Side-chain replacements in a minibinder against a KTSC domain-containing protein

The target was a KTSC domain-containing protein from Bacillota, and the starting design was a helical minibinder of 94 residues.

Target sequence: MGGTAMKKSIDGKVINMDFVEGKTLSTVGYDDESKVLAIEFTRGPVHVYNEVPKNVFDELLKAPSPDVYFDEKIRYVYKNRRVW

Starting design: SREEEILRKLRVLKRVFKEAKKSKKPVKEIKKKLAKEAEGLGLPDLKKVIEAIKDPKEFRQFVKYMVKRLAFADTAEDFLNLMATVREMAMRAN

All structures and binding changes here were predicted by computation, and none was measured.

The binder met the target with its fourth and fifth helices. Along helix 4, Gln61 and Phe62 rested on target Phe19, Lys64 paired with target Glu21, and Lys68 hydrogen-bonded to the backbone of a target loop. Binder Tyr65 and Arg69 both engaged target Glu40, while Phe72 lay against target Thr42 and Arg43. From helix 5, Glu88, Met89 and Arg92 reached the target strand running from Met6 to Lys8. This design was the first baseline.

With R92Y, in helix 5, affinity for the target was predicted to increase greatly. The arginine had lain against target Lys7; the tyrosine kept that contact and also reached target Val14. The gain may have come from the added nonpolar contact, from removing a positive charge beside a lysine, or both. This variant became the baseline.

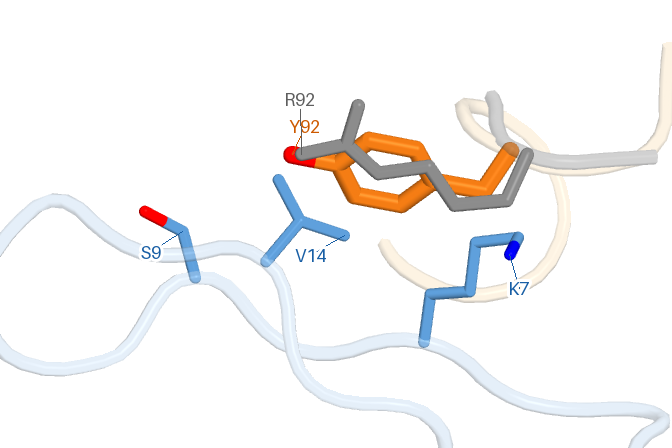
R92Y beside target Lys7, Ser9 and Val14, with the old side chain in gray, the new one in orange and target residues in blue. The close-ups each come from a single predicted structure, whose polar contacts are dashed; the description keeps to bonds found in a majority of the models.

The E88W variant lost predicted affinity. On helix 5, Glu88 had formed a salt bridge with target Lys8 and a hydrogen bond to the backbone of target Ser9. Tryptophan simply leaned on Ser9, and binder Ala84 picked up a contact with target Trp84. The new packing apparently did not repay the lost polar bonds, and Glu88 stayed.

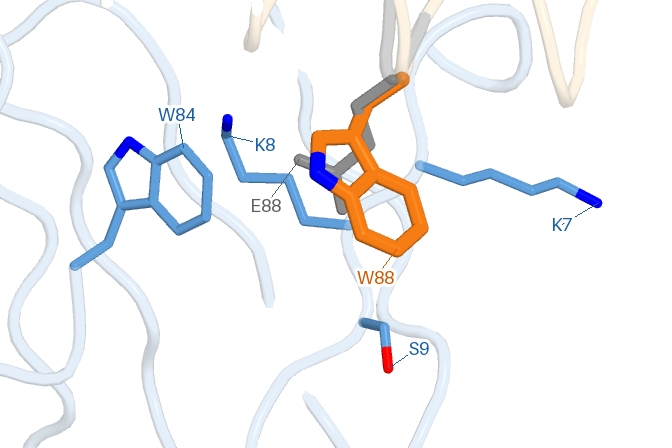
E88W with target Lys7, Lys8, Ser9 and Trp84.

For mutant F62G, modelled binding was diminished. The helix 4 phenylalanine had sat against target Phe19, which glycine hardly reached. Losing the ring probably left that hydrophobic surface less covered, and glycine may also have loosened the helix. The replacement was dropped.

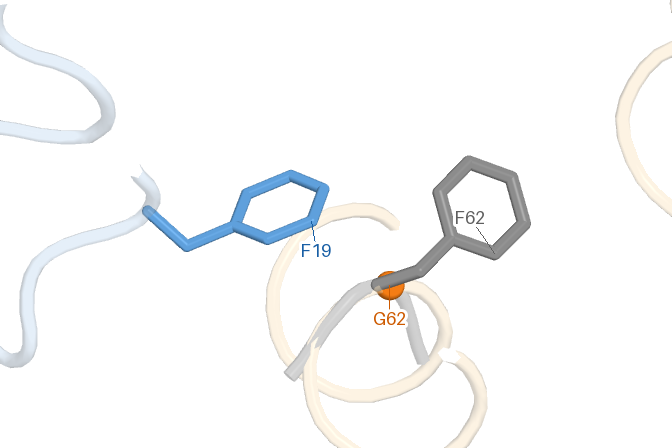
F62G next to target Phe19.

When introduced into the baseline, K68Y severely impaired predicted binding. The lysine had hydrogen-bonded to the target backbone at Val20, Gly22 and Leu25, and also to target Ser26. Tyrosine only grazed target Gly22 and Thr42, and binder Phe62 came off target Phe19. A compact ammonium group can donate to several oxygens at once, which likely suited this loop as a bulky ring could not. Lys68 was kept.

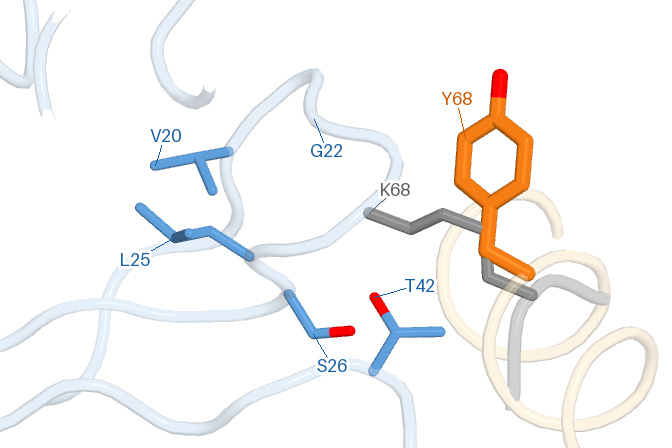
K68Y among target Val20, Gly22, Leu25, Ser26 and Thr42.

For F72L, the predicted outcome was about the same affinity. Leucine lay against target Thr42 and Arg43 just as phenylalanine had, suggesting that this helix 4 contact did not require an aromatic ring. With no clear gain, the baseline kept Phe72.

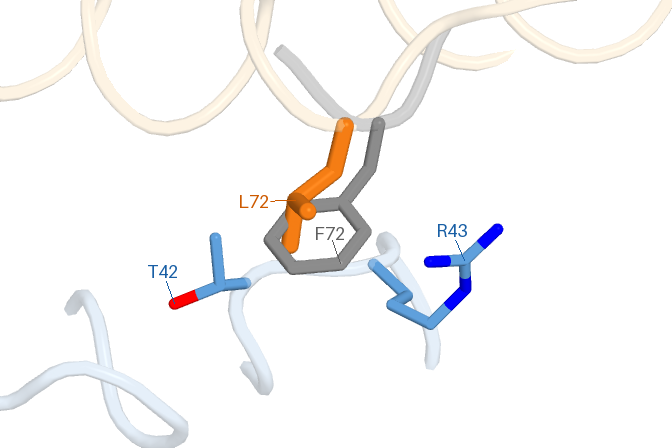
F72L against target Thr42 and Arg43.

Next came E88D, which hurt computed binding. Aspartate retained the charge but was one methylene shorter, and it merely brushed target Lys7 and Lys8. The salt bridge and the bond to the target Ser9 backbone were gone. Together with E88W, this suggested that the position needed both a negative charge and enough reach to deliver it, and glutamate again stayed.

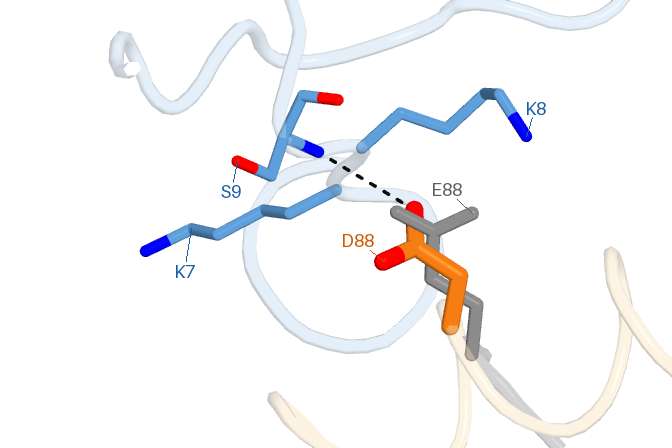
E88D near target Lys7, Lys8 and Ser9.

With R69I, affinity was expected to fall sharply. On helix 4, Arg69 had made a salt bridge to target Glu40 and lain along target Thr42, hydrogen-bonding to its backbone. The isoleucine variant could not be placed reliably on the target, so its contacts were unknown, but a short nonpolar side chain could supply neither polar bond. It was set aside.

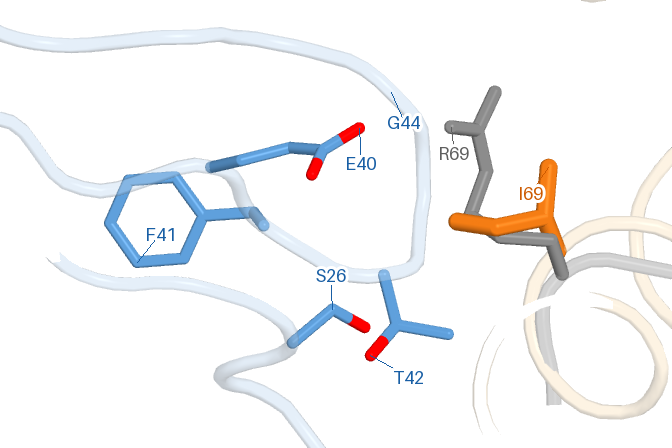
R69I with target Ser26, Glu40, Phe41, Thr42 and Gly44.

The R69Q variant also lost a great deal of predicted affinity, and its binding position was uncertain. Glutamine can donate hydrogen bonds, but it is neutral and shorter than arginine. Polarity alone therefore seemed insufficient opposite target Glu40 and Thr42, and the baseline was unchanged.

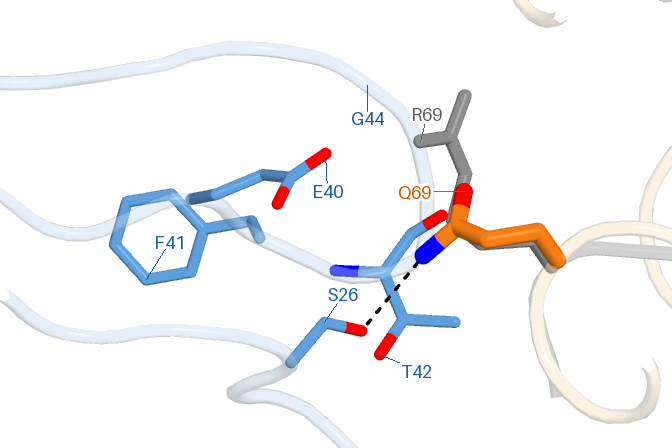
R69Q with target Ser26, Glu40, Phe41, Thr42 and Gly44.

In mutant Y65R, computed binding was greatly diminished. From helix 4, Tyr65 had nestled against target Phe19, Ser26, Thr27 and Glu40, with a hydrogen bond to the glutamate. Arginine could in principle pair with that acid, yet no dependable complex emerged. A flexible, charged chain was probably a poor substitute for the flat ring, and Tyr65 remained.

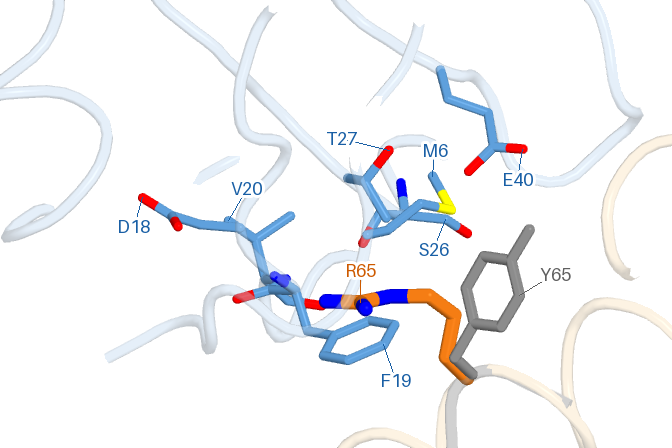
Y65R, with the variant laid onto the earlier design's pose, among target Met6, Asp18, Phe19, Val20, Ser26, Thr27 and Glu40.

Placed in the baseline, R69Y strongly impaired modelled binding and left the binder without a trustworthy placement. Tyrosine offered bulk and a hydrogen-bonding group, but like isoleucine and glutamine it lacked a positive charge. Loss of the salt bridge to target Glu40 was a plausible cause in all three cases. Arg69 was retained.

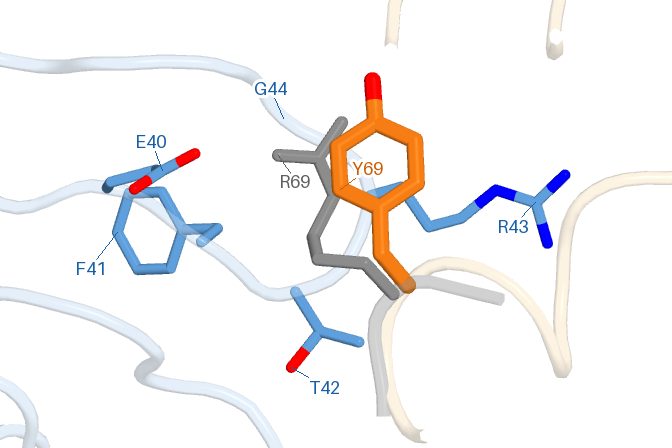
R69Y beside target Glu40, Phe41, Thr42, Arg43 and Gly44.

For E58L, the prediction was a large gain of affinity. On helix 4, Glu58 had made only glancing contact with target Gly3, Thr4, Ala5 and Phe19, whereas leucine settled against Gly3 and Phe19. A nonpolar side chain likely suited that aromatic neighbor better than a carboxylate, which is costly to remove from water.

Contacts on helix 5 shifted too, and may have contributed. Binder Thr85 gained target Met6, and binder Met89 gained target Ala5 and Phe19. Glu88 kept its salt bridge to target Lys8 but lost its close packing there and its bond to target Ser9, while Tyr92 moved off target Val14. This variant, carrying R92Y and E58L, became the baseline.

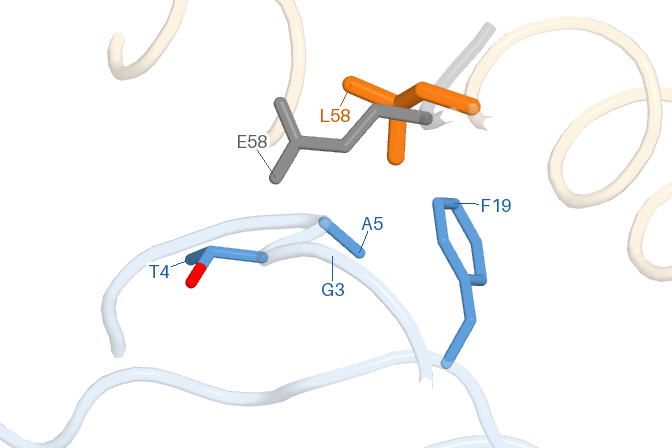
E58L with target Gly3, Thr4, Ala5 and Phe19.

Then came Y65F, which hurt predicted binding badly. The ring still touched target Phe19, Ser26 and Thr27, but the contact and hydrogen bond with target Glu40 disappeared. New contacts from binder Lys68 to target Lys23 and Thr42 did not compensate. Since only the hydroxyl had been removed, its bond to Glu40 appeared to be a major part of the tyrosine's value. The replacement was not kept.

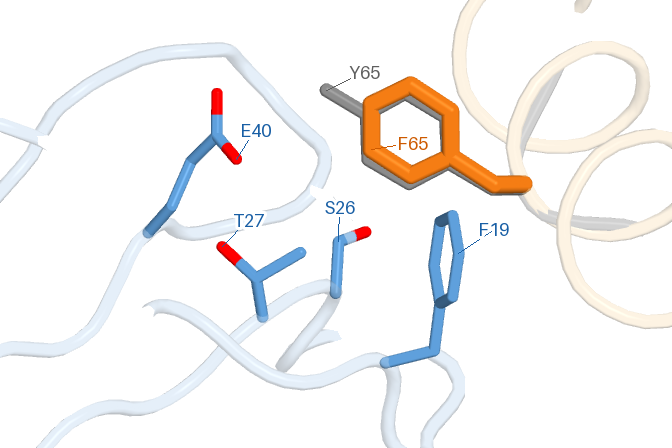
Y65F among target Phe19, Ser26, Thr27 and Glu40.

With Y65V, affinity was predicted to drop steeply, and no convincing arrangement on the target was found. Valine had neither the ring that covered target Phe19, Ser26 and Thr27 nor the hydroxyl for target Glu40. All three replacements at this position were consistent with a need for both features, and the tyrosine stayed.

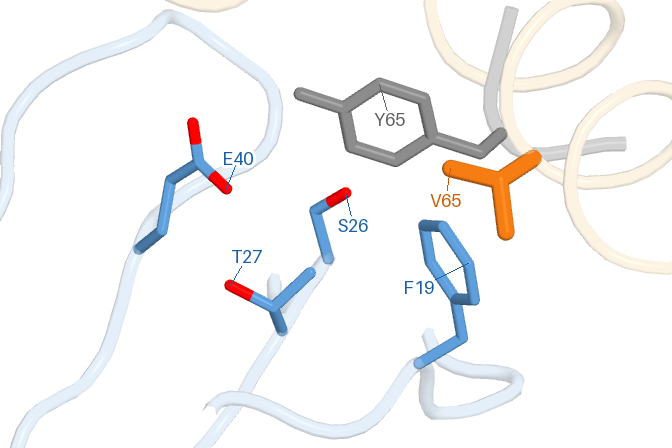
Y65V among target Phe19, Ser26, Thr27 and Glu40.

The Q61I variant lost computed affinity. On helix 4, Gln61 had touched target Gly2 and Phe19 and hydrogen-bonded to the backbone of target Gly3. Isoleucine held only the Phe19 contact, although binder Glu88 gained one with target Met6. The amide's hold on the target's N-terminal loop seemed worth more here than extra hydrophobicity, and Gln61 was kept.

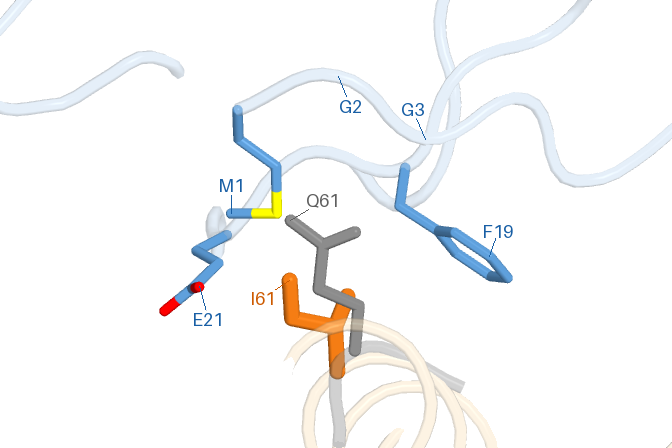
Q61I near target Met1, Gly2, Gly3, Phe19 and Glu21.

In mutant L10K, modelled binding was roughly preserved. Neither side chain at this helix 1 position made lasting contact with the target. A salt bridge appeared elsewhere, between binder Asp74 and target Arg43, but brought no evident benefit, and the replacement was not carried forward.

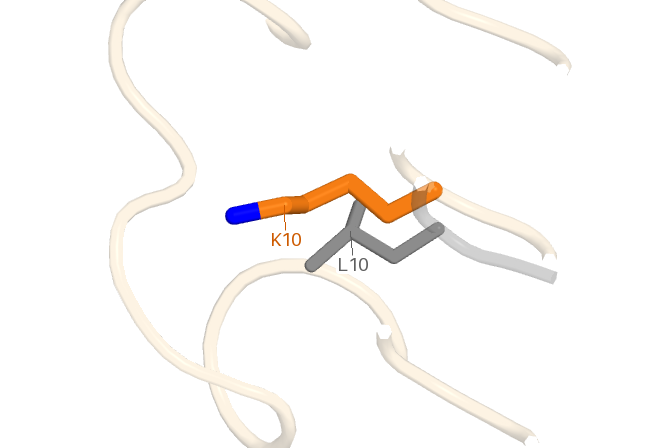
L10K, with no target residue close enough to be drawn.

When introduced into the binder, E51K had essentially no effect on predicted binding. Neither glutamate nor lysine at this helix 3 site engaged the target consistently, which probably explained why the charge reversal was tolerated. The baseline kept Glu51.

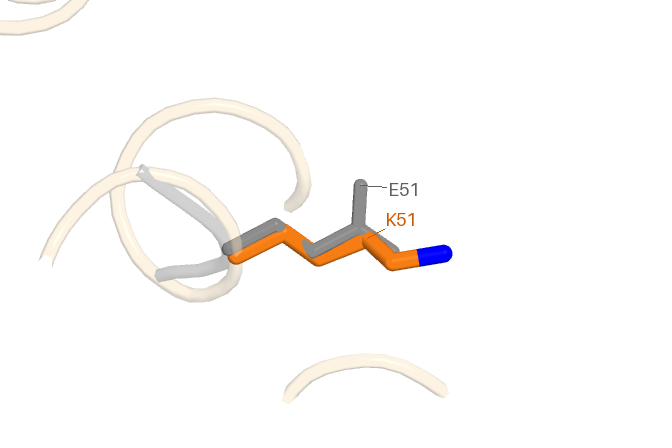
E51K, with no target residue near enough to show.

The best design overall carried R92Y and E58L. It was predicted to bind far better than the starting design, and its interface was modelled with confidence.

Final design: SREEEILRKLRVLKRVFKEAKKSKKPVKEIKKKLAKEAEGLGLPDLKKVIEAIKDPKLFRQFVKYMVKRLAFADTAEDFLNLMATVREMAMYAN

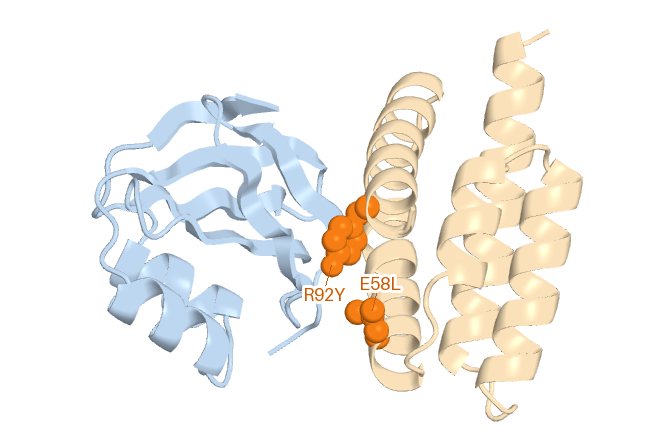
The final complex, with the target in pale blue, the binder in pale orange and the side chains from E58L and R92Y as orange spheres.

Taken together, the predictions favored a binder anchored by three polar side chains on helix 4. These were Tyr65, with a ring for packing and a hydroxyl for target Glu40; Arg69, with a long, positively charged reach to the same acid; and Lys68, donating hydrogen bonds into the target loop from Val20 to Leu25. Around target Phe19, they favored nonpolar Leu58 and Phe62 alongside a hydrogen-bonding Gln61. On helix 5, they preferred tyrosine to arginine at position 92, beside target Lys7, and a full-length glutamate at 88, opposite target Lys8.

Binder position 72 accepted leucine as well as phenylalanine, and the replacements at 10 and 51 made little predicted difference. The changes to avoid were trading specific polar bonds for bulk or hydrophobicity, shortening a salt-bridging side chain, and stripping nonpolar cover from target Phe19.